A helical minibinder against ribosomal protein uL13

The surface covered by the binder on large ribosomal subunit protein uL13, from Lactiplantibacillus plantarum, combined helices, strands and loops. Leucine, methionine and aromatic side chains lay there among many lysines and arginines, and the 70-residue binder met them with two helices. Every structure and binding effect described here came from computer prediction, not measurement.

Target sequence: MRTTYMAKPGEIDRKWYVVDATDVPLGRLSTVVASILRGKNKPTFTPNVDTGDNVIVINASKVALTGKKAERKIYYHHTAYAGGLKERTAGDFLAKEPTKLIETSVKGMLPHNSLGHKMGLKLHVYAGAEHTQQAQKPEVLDITNLI

Starting binder sequence: GDEDLEELEDAMDDLADYMIFLMIEIQMLEEEGDDEDTEAAIEILQILLEGVGEAMEAVFEAMDEAEEDH

Predicted structure:
């Protein structure tokens, strides 16, 4: 009789990867990152246990926005004032909140429960090229072949 | 198949675009102030943003299943 393997938190070997977001489409970057966080490709994958790896995303402010649409789409907002109209690009948003697009996108793809929250804690997003996880000796992951 | 995966990738891109729209709307409303109408609008947008996340999770699962067929 074959028993089902059930990964336990203390048995999980977790790696650290660095992914460069520069010019990578947001949706595609996020799916690759989410897959790593969930551990779907690992031989010890167990749906009820967080088996994934840690992911560092650098250059988050330089992510490419939307696949088939123009990257400089203008988003309009009607103010409470009569005749008021505000506009903003995704680039303007990134200038104020450089990591939020990737954080929200990746976390949206994770399970919306306590397990998915734990997976999301392994995501580390940085606006620029430098990160603070050097002690973890992270491995650079080239994702250009995955998109 | 490959056609299914491309369609799902396109759907994910559309969801990401809608997510960006919602996040920008929330950001601009937060800049307008804290009156009762603004707070109510932000709450509605945050509920919609949660729905986008659920849709993204569903598309992600479909993409993962499509990859297993190849």

Each mutant carried one substitution in the binder and was compared with the parent sequence, meaning the best design up to that point.

With M23→R, in the first helix, the binder was far less likely to bind, by the model. The methionine had rested against target F93, K100, L101 and T104, whereas the mutant yielded no reliable complex. Burying a positive charge in this largely nonpolar site, next to a lysine, was probably too costly.

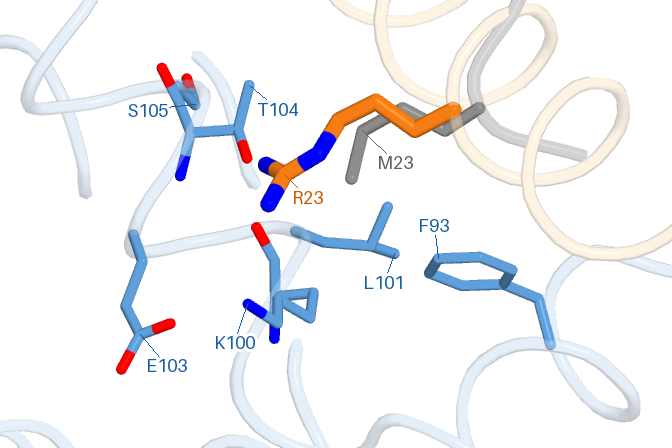
M23→R overlaid on the parent's pose near target F93, K100, L101 and T104, with the old side chain gray, the new one orange and target residues blue. The close-ups each come from a single predicted structure, whose polar contacts are dashed; some don't hold up in repeat predictions, and the text doesn't count them.

E25→M, also in the first helix, was expected to leave affinity about the same. A hydrogen bond to target H77 gave way to packing against target Y75, while binder D17 lost its bonds to target K69, K73 and Y75. The new nonpolar contact may have offset these losses. The parent sequence stood.

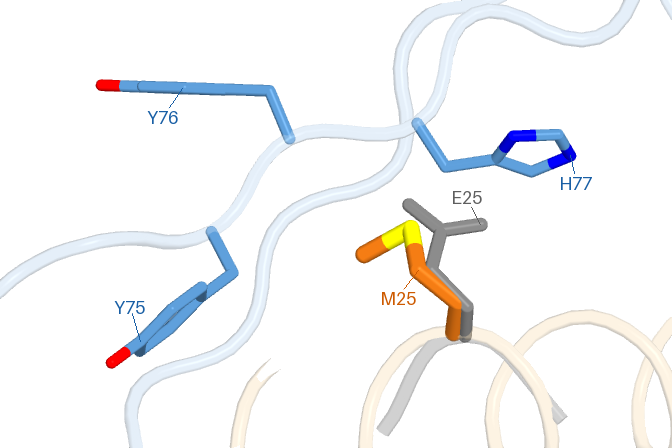
E25→M beside target Y75, Y76 and H77.

E9→R, early in the first helix, was predicted to bind more tightly and became the parent sequence. The glutamate had formed a salt bridge with target R28. The arginine still lay against R28, but brought like charges together. Arginines can stack through their flat guanidinium groups, yet these contacts did not explain the gain.

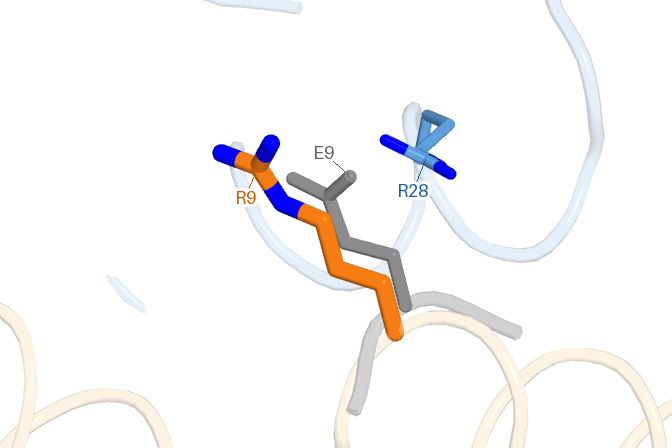
E9→R beside target R28.

At the same position, R9→V was expected to reduce affinity. Valine kept no lasting contact with the target, and binder F60 lost its packing against target M109. A side chain long enough to reach R28 seemed to matter, so arginine was retained.

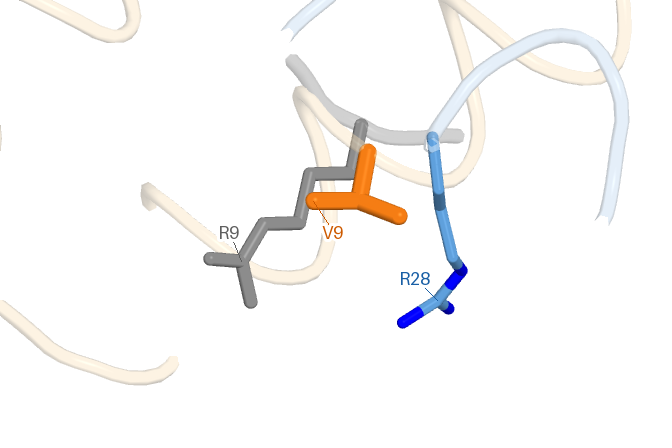
R9→V beside target R28.

One helical turn along, D13→T was predicted to bind more weakly and was dropped. Both side chains touched target T66, so the contacts offered no clear cause. Removing a negative charge near a basic surface may have contributed.

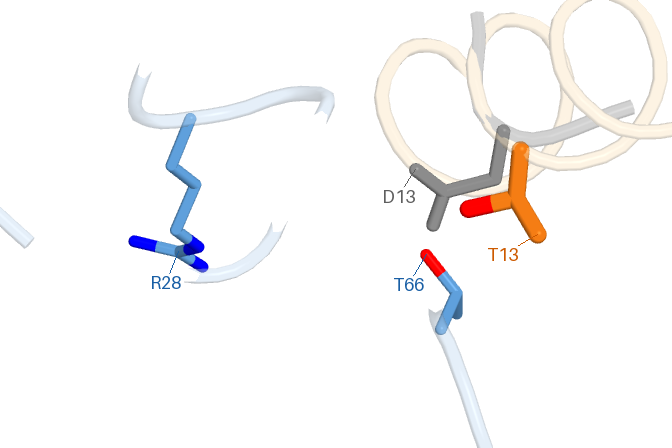
D13→T near target R28 and T66.

In the second helix, E54→N made little predicted difference. The glutamate had leaned on H112 in a target loop, and the asparagine formed a hydrogen bond with it. Binder I20 also gained contact with target L26. A hydrogen bond often brings little when water can supply an equivalent one, and the substitution was not kept.

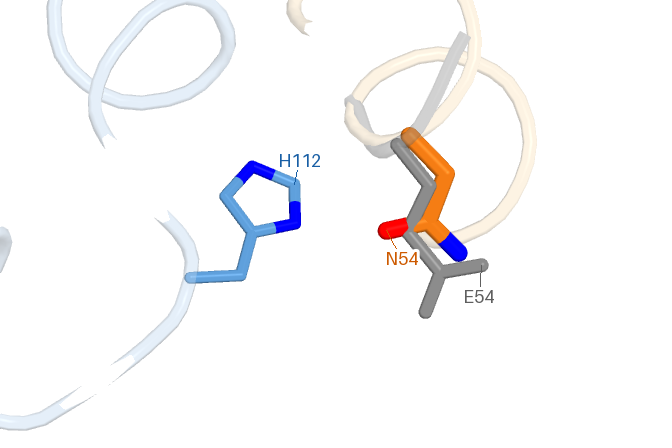
E54→N beside target H112.

Q27→D, in the first helix, was expected neither to help nor to hurt. Glutamine had made a hydrogen bond to target R88, whereas aspartate formed salt bridges with both R88 and K96, and each touched target F93. Binder D17 gained contact with target T66, but binder M56 and E57 lost contact with target S105 and M109, respectively. The gains and losses may have cancelled, and Q27 stayed.

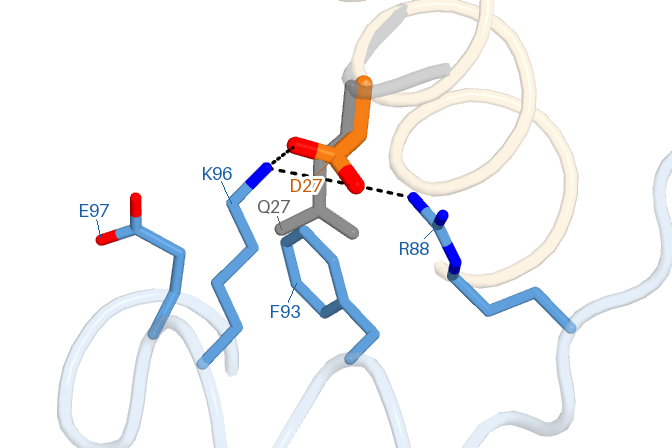
Q27→D among target R88, F93, K96 and E97.

A turn farther on, E31→Y was about as likely to bind as the parent sequence, by the model. Tyrosine gave up the salt bridges to target R88 and K96 and only grazed K96. Binder I20 gained contact with target L26, while binder M56 and E57 lost the same contacts as in the previous mutant. The salt bridges appeared dispensable in this background.

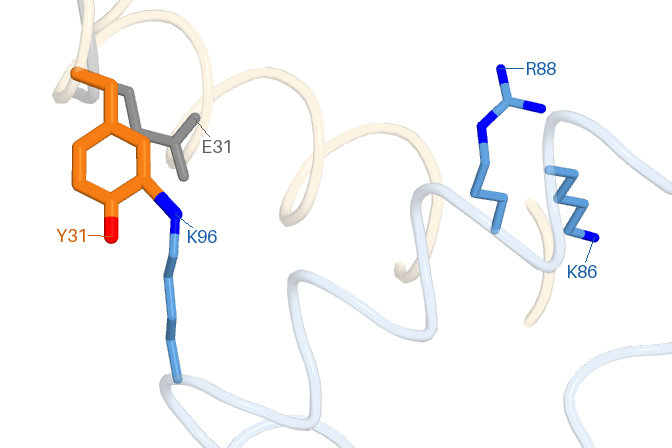
E31→Y near target K86, R88 and K96.

Predicted affinity also held steady with E31→D. The shorter acid preserved both salt bridges, and binder I20 and M28 picked up contacts with target L26 and E87, respectively. Either acid could evidently reach the basic cluster, and the parent sequence kept E31.

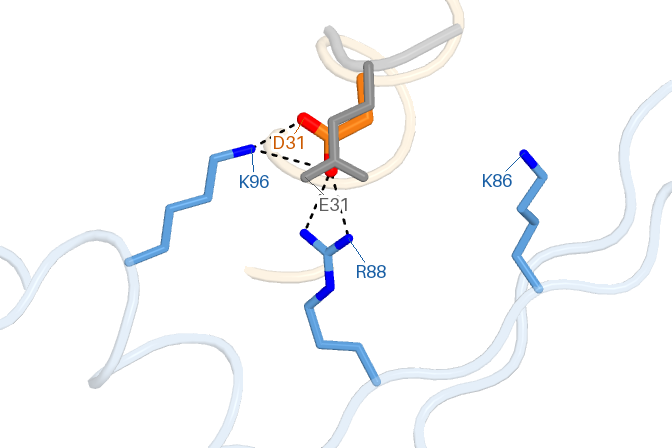
E31→D near target K86, R88 and K96.

A16→V, in the first helix, was expected to enhance affinity. Alanine had made no persistent contact, but valine reached target L26, although binder E57 lost its packing against target M109. The two added methyl groups probably filled a gap beside the leucine and buried more nonpolar surface. This mutant, carrying E9→R + A16→V, became the parent sequence.

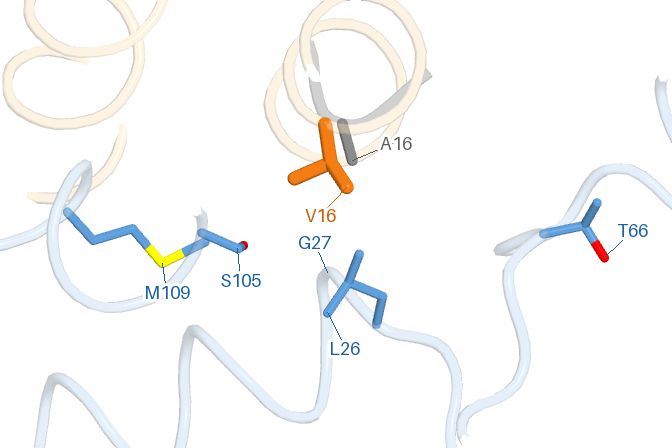
A16→V among target L26, G27, T66, S105 and M109.

D13→L was much less likely to bind, by the model, and was discarded. The aspartate had only brushed target G27 in this parent, yet with leucine no dependable binding arrangement emerged. Taken with the threonine mutant, this suggested a need for negative charge or a compact, unbranched side chain, although the contacts could not establish either.

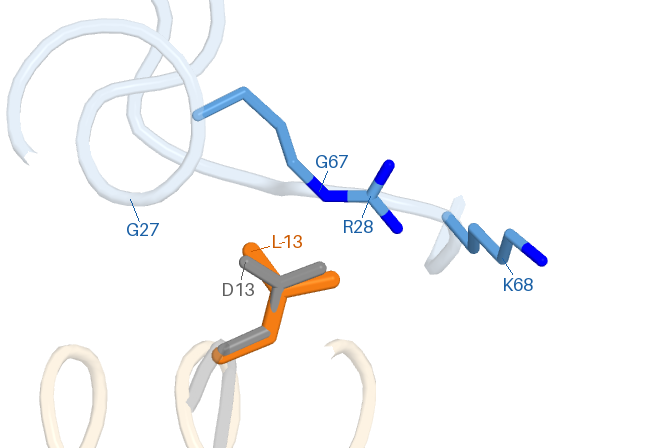
D13→L overlaid on the parent's pose near target G27, R28, G67 and K68.

E31→M was expected to hurt binding and was not adopted. The salt bridges to target R88 and K96 disappeared, and methionine found no stable partner. Binder F21 and I24 also lost contact with target Y75, and I24 with R88. Because tyrosine had shed the same salt bridges without penalty, albeit in an earlier parent, the loosened packing nearby was the more plausible cause.

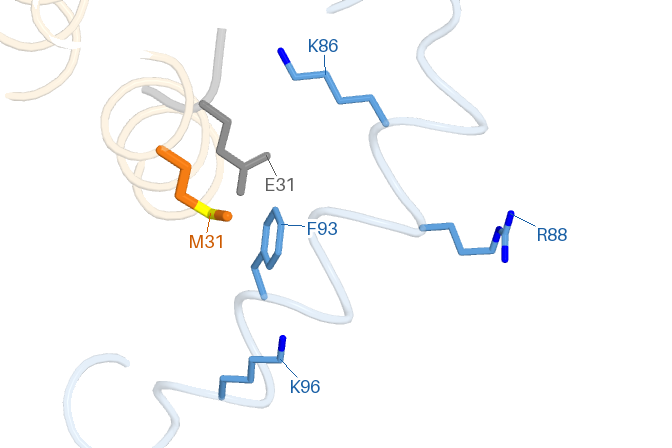
E31→M near target K86, R88, F93 and K96.

I24→P was predicted to bind more weakly. Isoleucine had nestled among target Y75, R88, A90 and F93, while proline held none of these contacts and the binder shifted on the surface. Binder F21, Q27 and M28 lost interactions with target Y75, R88 and H77, respectively. Proline lacks the amide hydrogen needed within a helix, so backbone distortion probably compounded the lost packing. I24 remained.

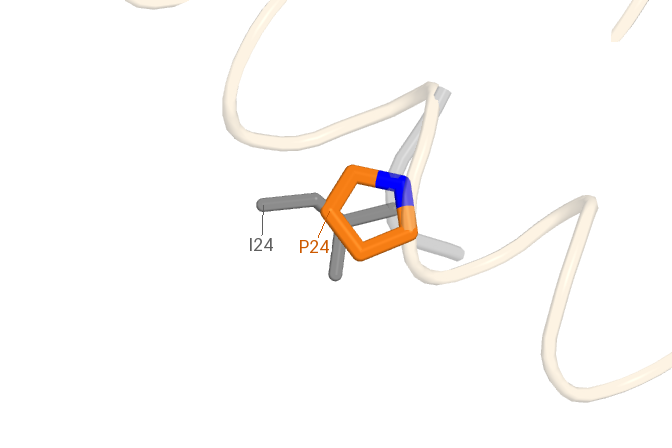
I24→P, with the old binder overlaid on the new pose and no target residue near enough to be drawn.

In the second helix, E54→L had no appreciable effect on predicted affinity and was left out. Leucine lay against target H112 as glutamate had. Acidic, neutral polar and nonpolar side chains thus all appeared acceptable here.

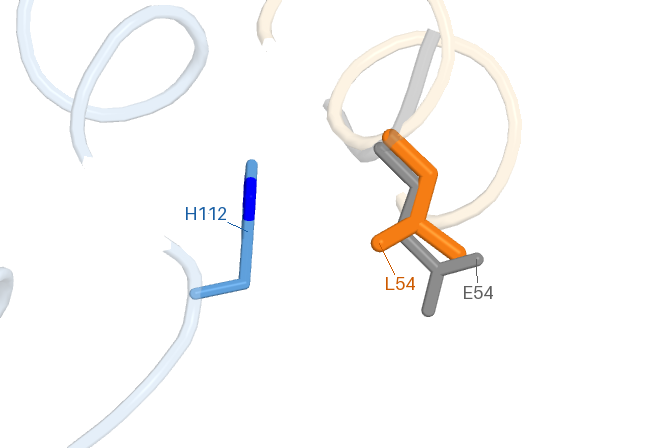
E54→L beside target H112.

F21→D, in the first helix, was expected to help binding. Phenylalanine had simply packed against target Y75. Aspartate maintained that contact, added a hydrogen bond to Y75 and formed a salt bridge with target K73, while binder E31 gained a salt bridge with target K86. A carboxylate seemed to suit the neighboring hydroxyl and ammonium groups better than a nonpolar ring did. The substitution joined the parent sequence.

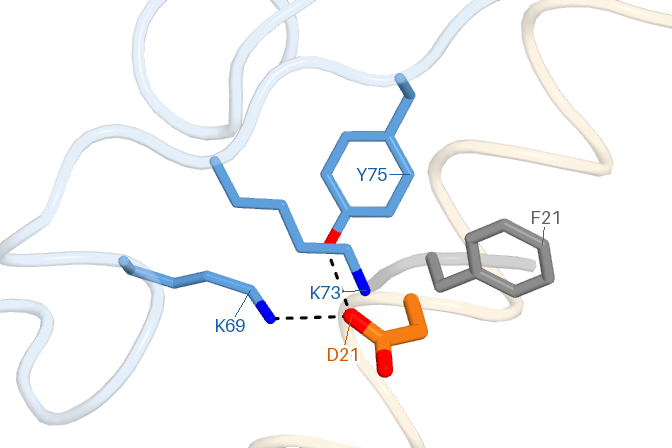
F21→D near target K69, K73 and Y75.

Late in the second helix, D64→M left the likelihood of binding much the same, by the model. Aspartate had formed salt bridges with target R38 and K40, whereas methionine only skimmed target S35 and K40. Binder E68 came into contact with K40, perhaps compensating in part. The parent sequence kept D64.

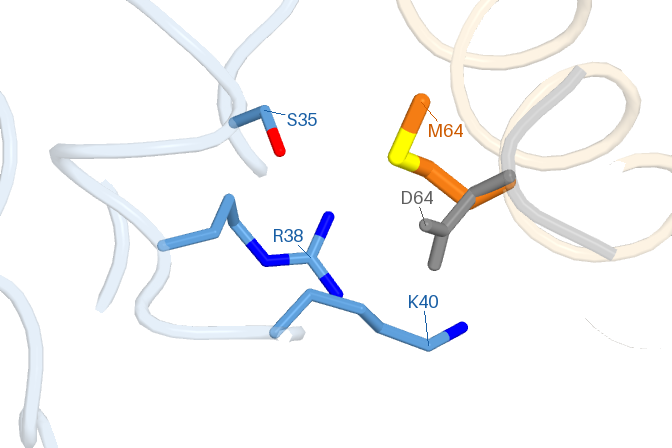
D64→M near target S35, R38 and K40.

I24→Y was expected to reduce affinity and was set aside. In place of isoleucine's contacts with target Y75, R88, A90 and F93, tyrosine touched target T89. Binder D21 lost its interactions with target K73 and Y75, though binder M56 gained contact with target G108. The ring was probably too large for the space isoleucine had filled. As with proline, losing this fit was accompanied by lost contacts elsewhere on the helix.

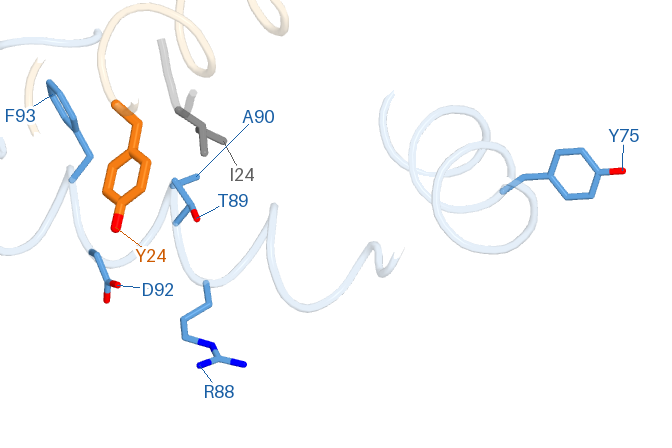
I24→Y among target Y75, R88, T89, A90, D92 and F93.

The best design overall carried E9→R + A16→V + F21→D. It was far more likely to bind than the starting design, by the model, and its interface was predicted with confidence.

Final binder sequence: GDEDLEELRDAMDDLVDYMIDLMIEIQMLEEEGDDEDTEAAIEILQILLEGVGEAMEAVFEAMDEAEEDH

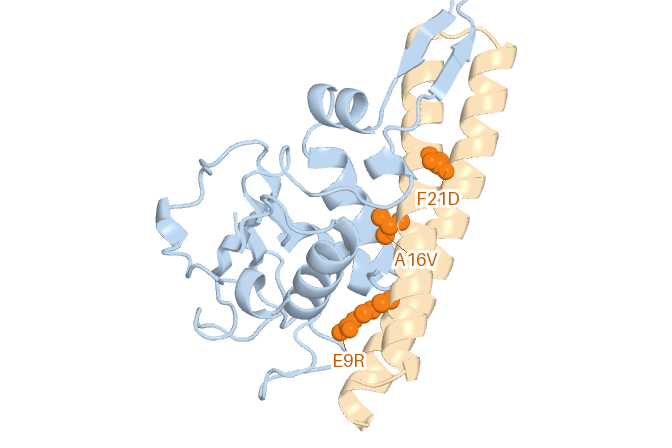
The whole final complex, with the target pale blue, the binder pale orange and side chains that differed from the start as orange spheres.

For this target, the predictions favored a closely fitted nonpolar face on the binder's first helix: valine at 16 against target L26, methionine at 23 against target F93, L101 and T104, and isoleucine at 24 between target Y75 and F93. Around that face they favored aspartate at 21 for target K73 and Y75, aspartate at 13, and arginine at 9 despite the like charge of target R28. Binder M28 on the target's strands, and M56 and F60 against target M109, also carried the modelled interface, but were never varied.

The predictions disfavored arginine at binder position 23, proline or tyrosine at 24, threonine or leucine at 13, methionine at 31, and shortening R9 to valine. Positions 25, 27, 54 and 64 tolerated the substitutions tried, and 31 accepted either acid or tyrosine. Salt bridges alone were therefore a poor guide to predicted affinity on this basic surface, while preserving the packing at 23 and 24 was consistently favored.